Designing a minibinder against an aminopeptidase from Pseudomonadota

Target aminopeptidase, possibly a single domain of it: MIDPAEFPELQALLWNRDVARLIPANEAFALYERNWRFVDQTRLTTREKLLIQNLAREFGQVSF

Starting minibinder, 89 residues: MSESEKKRLKKIGRAIVEIIRRHAKTLTVEEIEAILKTLIKLAAKVSQEVKEEFEGLLKRLRKSPEQKEIIAQQARVVAKMFIYAVELQ

A model of the two together, with the target as the first chain:
Amino acid sequence: MIDPAEFPELQALLWNRDVARLIPANEAFALYERNWRFVDQTRLTTREKLLIQNLAREFGQVSF
Amino acid sequence: MSESEKKRLKKIGRAIVEIIRRHAKTLTVEEIEAILKTLIKLAAKVSQEVKEEFEGLLKRLRKSPEQKEIIAQQARVVAKMFIYAVELQ
């Protein structure tokens, strides 16, 4: 489970959040992957970059 | 819509994205509300889905103004979706 409050761009990707909640790691990866064009890469902290790398390693697949 | 109207809407959207990027920590509730109202009007011409996302953010800002910085960053994301929706016109 991942707390979006710790990850600025992930929190921004949850624009219709009604209640703060933890999200599963696979859901976090899907949010980043689906919405990558909307992420401001200049706002990614070192911690968020590490999260994204870890998620891509766990859930990512090579695109063709 | 015409290519000149697309360019104008994208330029306005990008300007708003940049305002939020630079000033999210210092924008007031009133300034964020004005930004959202503007984006709602523009999105009404382009995408009902995007318009409704901005309306949801405005409603949340009014209920929970202490979340204004989070809401501004979420509005920046939806503003990028607005620009993308304009490009697809």

The target site combines a loop carrying Trp15 with helical residues that include Glu9, Gln11, Ala12, Arg37, Phe38 and Arg43. The starting binder surrounds Trp15 with side chains from helices 3 and 4. Helix 4 also lies against target Phe38, while helix 1 reaches target Asp40 and Thr42.

All structures and outcomes here are computed predictions, not assay results. Each trial mutates the current lead, meaning the best binder so far, and is compared with it. Mutated residues always belong to the binder, and their contact partners to the target.

Trial 1. G56A+Q74N+K80Y changes Gly56, which has no steady partner, Gln74, which hydrogen-bonds to the target backbone at Gln11 and Leu14, and Lys80, which rests on Phe38. As a result, predicted affinity decreases. The variant cannot be placed reliably on the target, so contacts do not explain the loss.

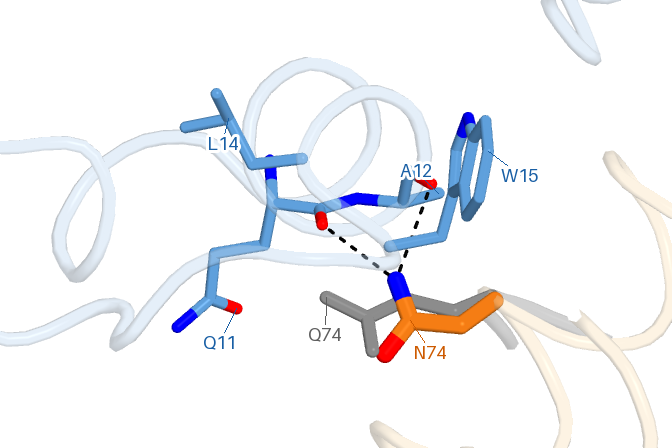
Q74N near target Gln11, Leu14 and Trp15, with the old side chain gray, the new one orange and target residues blue. Each close-up shows one of several predicted models, with close polar atoms joined by dashes; the text counts only contacts that most of the models share.

Trial 2. I70N+K80V replaces Ile70, against target Gln11, and Lys80, against Phe38. The binder ends up with far worse predicted binding. Its position is uncertain, but polar asparagine and short valine may both offer less nonpolar contact.

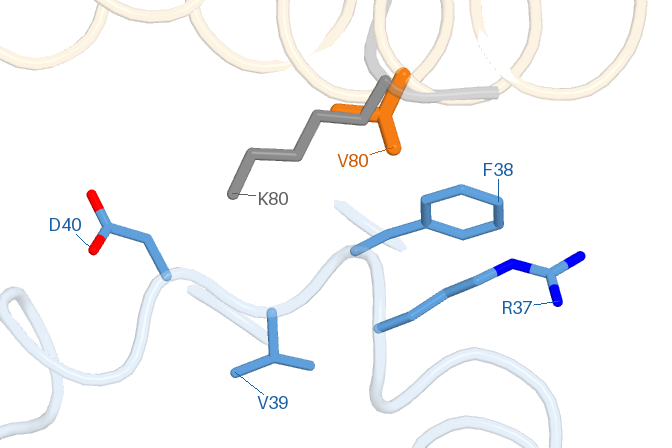
K80V beside target Arg37, Phe38, Val39 and Asp40.

Trial 3. E53K+K80R+M81F alters Glu53, hydrogen-bonded to target Trp15, Lys80 on Phe38, and Met81, which touches both rings. Predicted affinity stands below that of the current lead. No dependable complex emerges. One possible cost is that lysine cannot accept a hydrogen bond from the tryptophan, and another is the rigid bulk of phenylalanine.

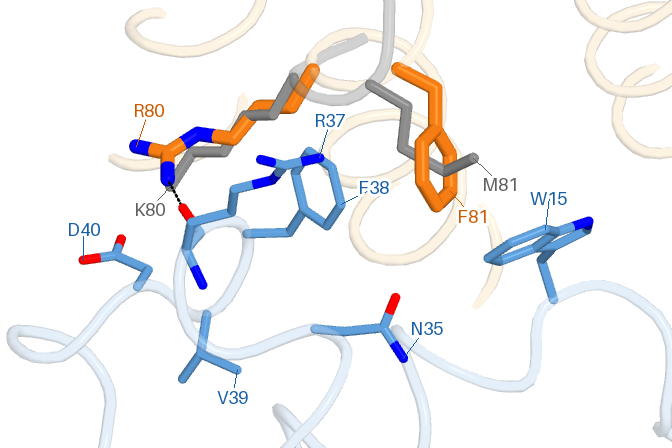
K80R+M81F near target Trp15, Arg37 and Phe38.

Trial 4. R21Y+L57M+R60Y replaces Arg21, salt-bridged to target Asp40, Leu57, against Trp15, and Arg60, hydrogen-bonded to the Trp15 backbone. In this mutant, modelled binding is diminished. The new contacts are unresolved, though tyrosine rings may fit poorly where flexible arginines reach polar partners.

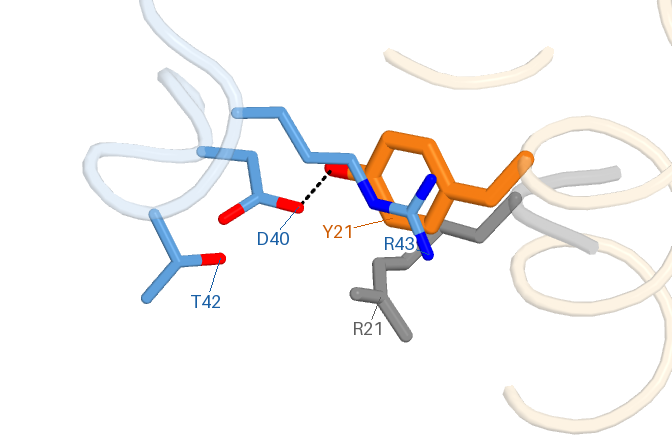
R21Y beside target Asp40, Thr42 and Arg43.

Trial 5. R60Y+V78F+K80Y puts aromatic rings in place of Arg60 and Val78, both contacting target Trp15, and Lys80, on Phe38. As a result, computed affinity decreases. Crowding around the target's own rings is plausible, but there is no trustworthy structure to confirm it.

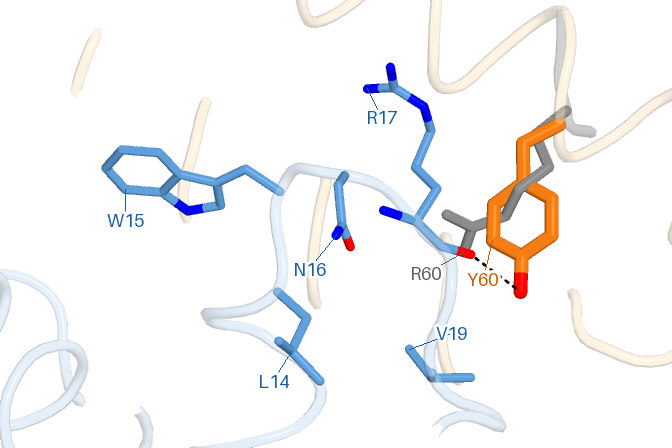
R60Y near target Trp15, Asn16 and Arg17.

Trial 6. R21H+R76Y exchanges two salt-bridging residues: Arg21 pairs with target Asp40, and Arg76 with Glu9, although it also lies near the like-charged Arg43. The binder is expected to end up binding far worse. It finds no clear placement, and giving up both charge pairs may outweigh any relief from repulsion.

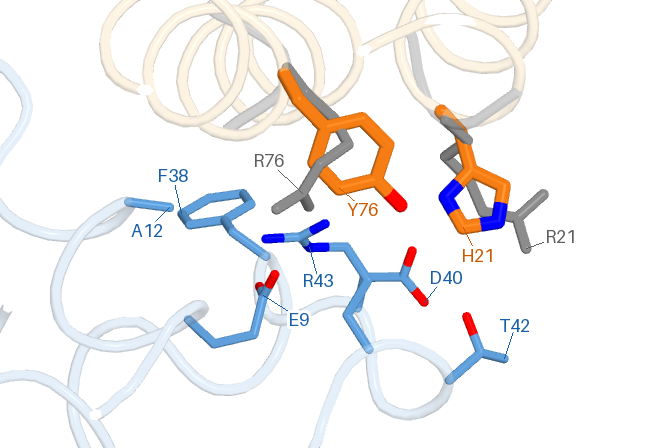
R21H+R76Y laid onto the earlier design's pose, near target Glu9, Asp40 and Arg43.

Trial 7. I16L+Q73S+K80R+Y84H changes Ile16, without a steady partner, Gln73 on target Arg43, Lys80 on Phe38, and Tyr84 on Arg37 and Phe38. Predicted affinity stands below that of the current lead. With four mutations and no reliable geometry, the cause remains open.

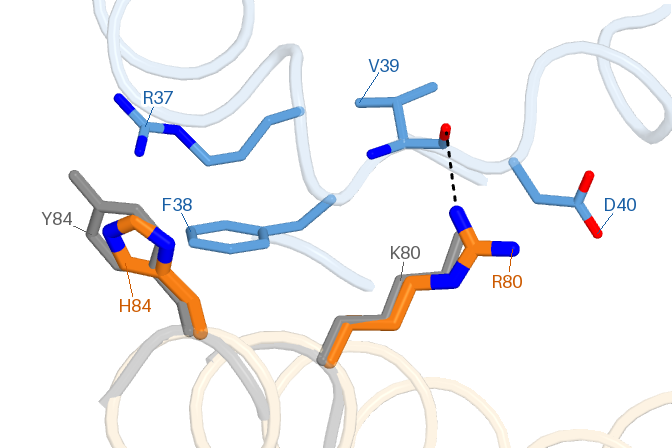
K80R+Y84H beside target Arg37 and Phe38.

Trial 8. R60K+I70F+M81D replaces Arg60 at the target Trp15 backbone, Ile70 on Gln11, and Met81 on Trp15 and Phe38. The mutant's predicted binding is greatly diminished. Its contacts are unknown, but aspartate is a suspect, since a short, negative side chain is costly to bury against aromatic rings.

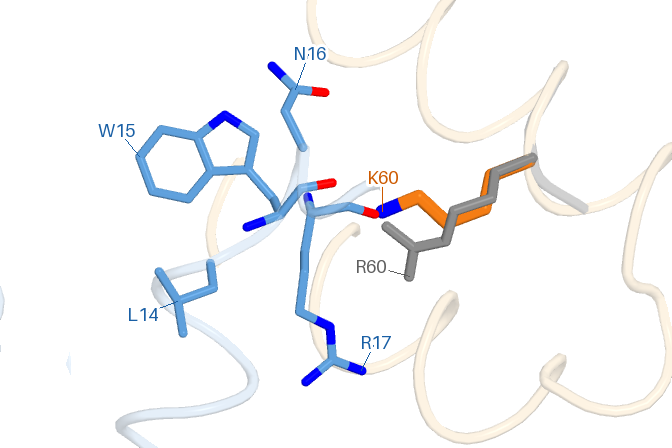
R60K overlaid on the earlier design's pose, near target Trp15 and Arg17.

Trial 9. E53Q+I70L+M81L changes Glu53 at target Trp15, Ile70 at Gln11, and Met81 at Trp15 and Phe38. Predicted affinity holds about level, and the mutations are not carried forward. Gln53 keeps the hydrogen bond to Trp15, Leu81 touches both rings, and Leu70 reaches Val19 as well as Gln11. Similar chemistry probably preserves the fit, and position 53 appears not to need a charge.

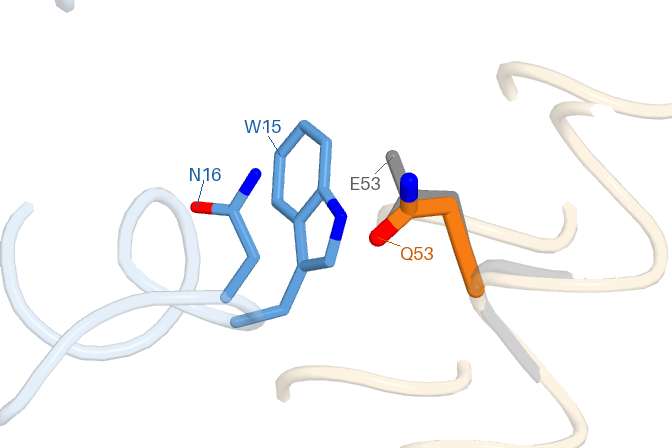
E53Q beside target Trp15 and Asn16.

Trial 10. R21E+L57Y+Q73N+K80E alters Arg21, paired with target Asp40, along with Leu57, Gln73 and Lys80, which touch Trp15, Arg43 and Phe38 respectively. The binder ends up far weaker in the prediction. No arrangement is convincing, though the new glutamates could be repelled by Asp40.

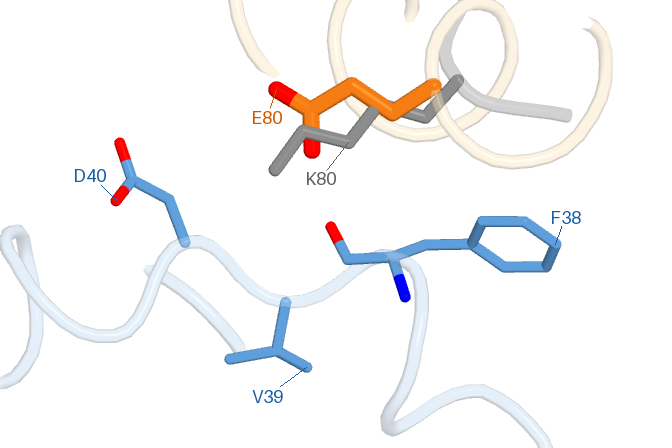
K80E laid onto the earlier design's pose, near target Phe38 and Asp40.

Trial 11. E53I+I70Y+V78I+K80I replaces Glu53 and Val78 around target Trp15, Ile70 on Gln11, and Lys80 on Phe38. Computed affinity stands far below that of the current lead. The interface is undefined. Isoleucine branches close to the backbone and tyrosine is bulky, so the added hydrophobic surface may have an unsuitable shape.

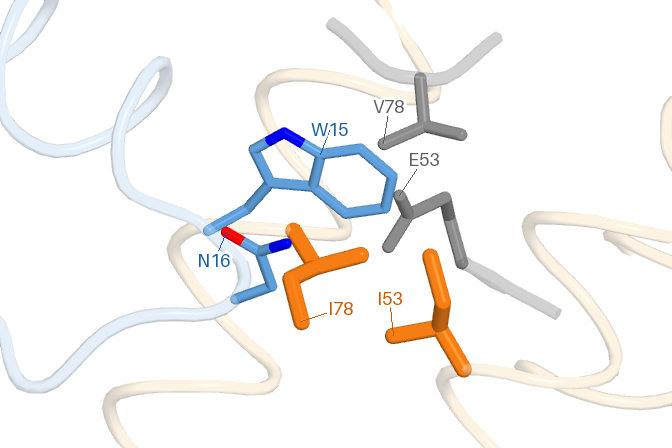
E53I+V78I beside target Trp15 and Asn16.

Trial 12. Q74S+K80E+Y84F changes Gln74, bonded to the target backbone, Lys80 on Phe38, and Tyr84 on Arg37 and Phe38. Modelled binding of this mutant is sharply diminished. Without a reliable complex, we can only suggest that serine is too short to reach the backbone, or that the charge reversal is unfavorable.

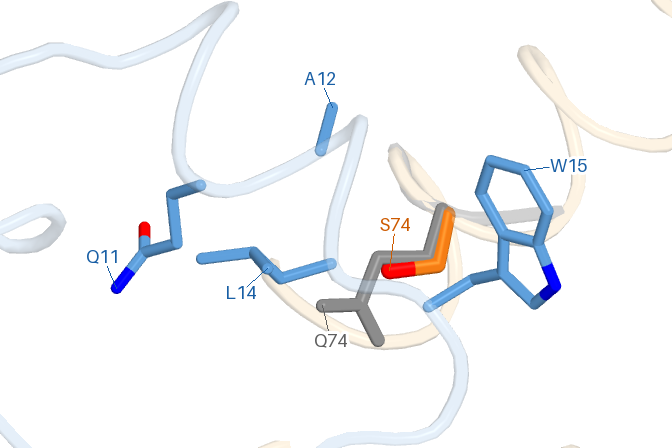
Q74S overlaid on the earlier design's pose, near target Gln11, Leu14 and Trp15.

Trial 13. L57Y+V77P replaces Leu57, against target Trp15, and Val77, against Ala12 and Trp15. As a result, predicted affinity falls steeply. New contacts cannot be assigned. Proline lacks the backbone NH that a helix uses for hydrogen bonding, so it may distort helix 4.

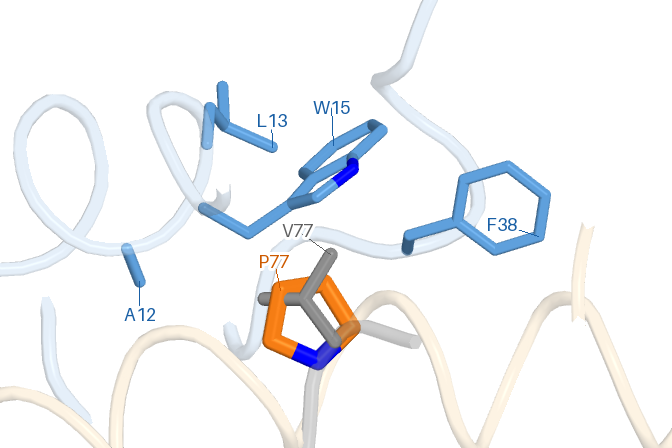
V77P laid onto the earlier design's pose, near target Ala12, Trp15 and Phe38.

Trial 14. V50I+I70E changes Val50, which has no lasting target contact, and Ile70, against target Gln11. The binder is predicted to end up binding much worse. Its placement is unclear, but together with trial 2 this suggests that polar side chains suit position 70 poorly.

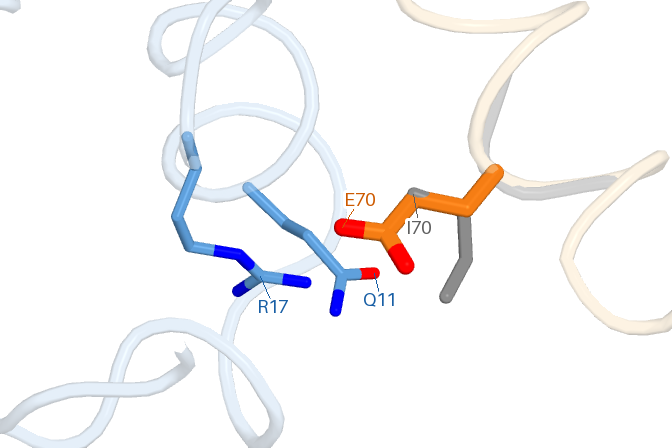
I70E overlaid on the earlier design's pose, near target Gln11 and Arg17.

Trial 15. Q73E+Q74L alters Gln73, against target Arg43, and Gln74, bonded to the Gln11 and Leu14 backbone. Expected affinity stands far below that of the current lead, still the starting design. The bound geometry is uncertain, but leucine's side chain cannot hydrogen-bond and may leave target backbone groups without partners.

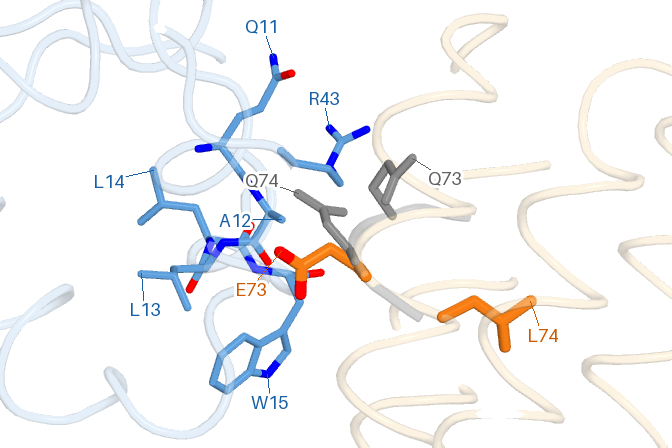
Q73E+Q74L laid onto the earlier design's pose, near target Gln11, Leu14 and Arg43.

Trial 16. E53L+Y84H replaces Glu53, which touches and hydrogen-bonds to target Trp15, and Tyr84, on Arg37 and Phe38. The mutant's predicted binding is greatly enhanced, and it becomes the current lead. Leu53 lies against Trp15 without the hydrogen bond, while His84 keeps both partners and adds a hydrogen bond to Arg37. Either nonpolar packing or the new bond could help. Neither mutation is isolated, and Y84H also appears in the loss of trial 7.

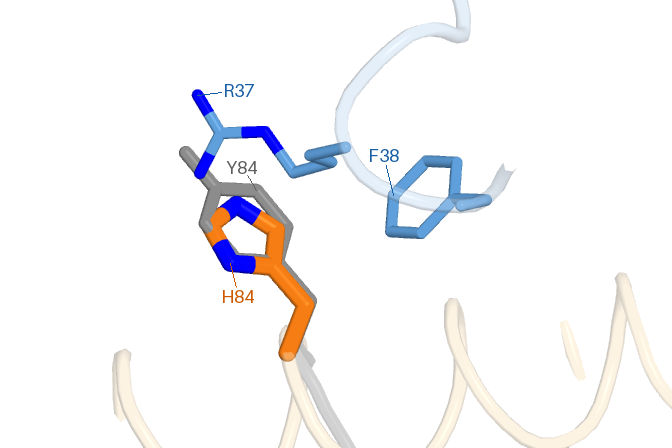
Y84H beside target Arg37 and Phe38.

Trial 17. A24E+L53D+Q74N changes Ala24, a loop residue without a steady partner, Leu53 on target Trp15, and Gln74, bonded to the Gln11 and Leu14 backbone. As a result, predicted affinity increases, and all three mutations are kept. Glu24 forms a salt bridge with Arg43, Asp53 restores the hydrogen bond to Trp15, and Asn74 bonds to the Gln11 and Ala12 backbone. Binder Arg60 now bonds to the target Arg17 backbone, and binder Val77 touches target Leu13. The added polar contacts may explain the gain. Q74N is also part of the loss in trial 1, so the accompanying mutations matter.

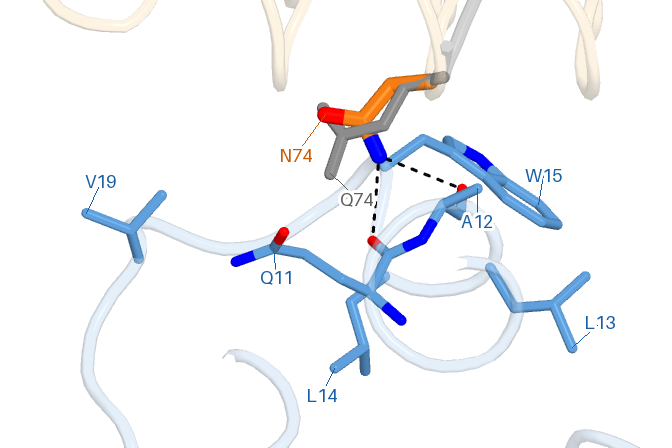
Q74N near target Gln11, Ala12 and Trp15.

Trial 18. E5L+R21N+V77I+M81R replaces Glu5, without steady contacts, Arg21 at target Asp40 and Thr42, Val77 on Ala12, Leu13 and Trp15, and Met81 on Trp15 and Phe38. The binder ends up with better predicted binding and becomes the current lead. Leu5 still has no partner, Asn21 hydrogen-bonds to Arg43, Ile77 extends its packing to Phe38, and Arg81 lies against both rings. Binder Gln73 trades packing on target Arg43 for a hydrogen bond, binder Arg76 touches that same arginine, and binder Lys80 bonds to the target Phe38 backbone. Fuller packing and cation–π attraction could both contribute, and the Asp40 salt bridge appears dispensable here.

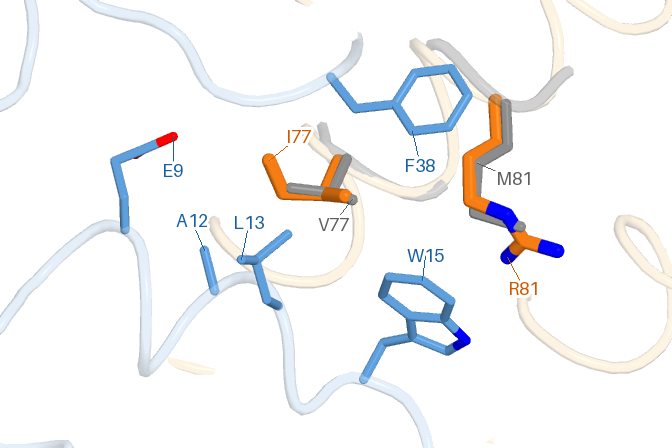
V77I+M81R near target Ala12, Leu13, Trp15 and Phe38.

Trial 19. K59E+R60K+I77N+R81M changes Lys59, with no regular partner, Arg60, bonded to the target Arg17 backbone, and Ile77 and Arg81, both touching Trp15 and Phe38. Predicted affinity stands far below that of the current lead, which is retained. No secure placement is found. Methionine at 81 serves in earlier leads, so polar asparagine in the nonpolar setting of position 77 is a likelier suspect.

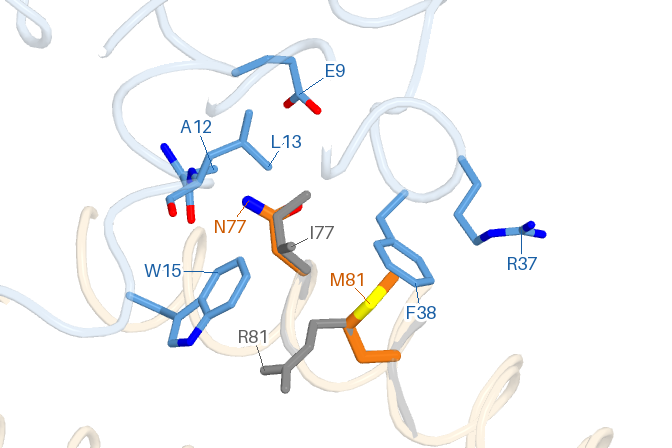
I77N+R81M overlaid on the earlier design's pose, near target Trp15 and Phe38.

The best design is that of trial 18, predicted to bind far better than the start and with a confidently modelled interface. Relative to the start, it carries E5L+R21N+A24E+E53D+Q74N+V77I+M81R+Y84H.

Final sequence: MSESLKKRLKKIGRAIVEIINRHEKTLTVEEIEAILKTLIKLAAKVSQEVKEDFEGLLKRLRKSPEQKEIIAQNARIVAKRFIHAVELQ

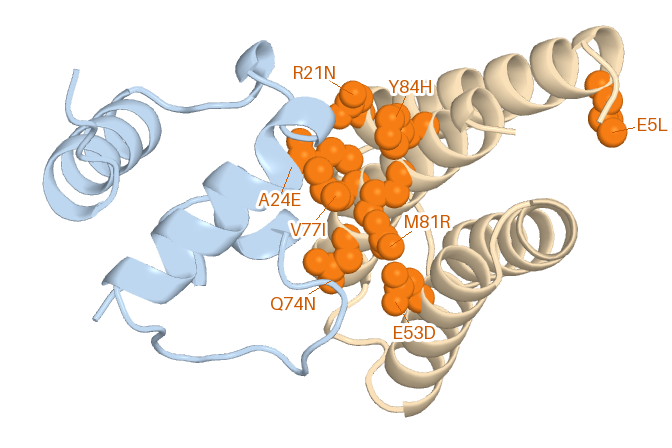
The whole final complex, with the target pale blue, the binder pale orange and side chains that differ from the start as orange spheres.

The predictions favor a binder that encloses target Trp15 and Phe38. Aliphatic Leu57, Ile77 and Val78 pack around the tryptophan, and Ile77 and the long side chain of Arg81 touch both rings. Position 53 accommodates either a hydrogen-bond acceptor or leucine. Lys80 and His84 cover target Phe38, with His84 also resting on Arg37, though their hydrogen bond is absent from the final model.

Around this core, the predictions favor an amide at binder position 74 and arginine at 60 to engage the target backbone, and an aliphatic residue at 70 against target Gln11 and Val19. Target Arg43 takes polar or acidic partners at 21, 24 and 73, while target Glu9 pairs with binder Arg76.

They disfavor proline or asparagine at 77, aspartate at 81, serine or leucine at 74, polar or aromatic residues at 70, and aromatic rings at 57, 60 and 78. Every variant that replaces Lys80 also loses predicted affinity. Because all these mutations come in combinations, each preference is an inference that single mutations would need to test.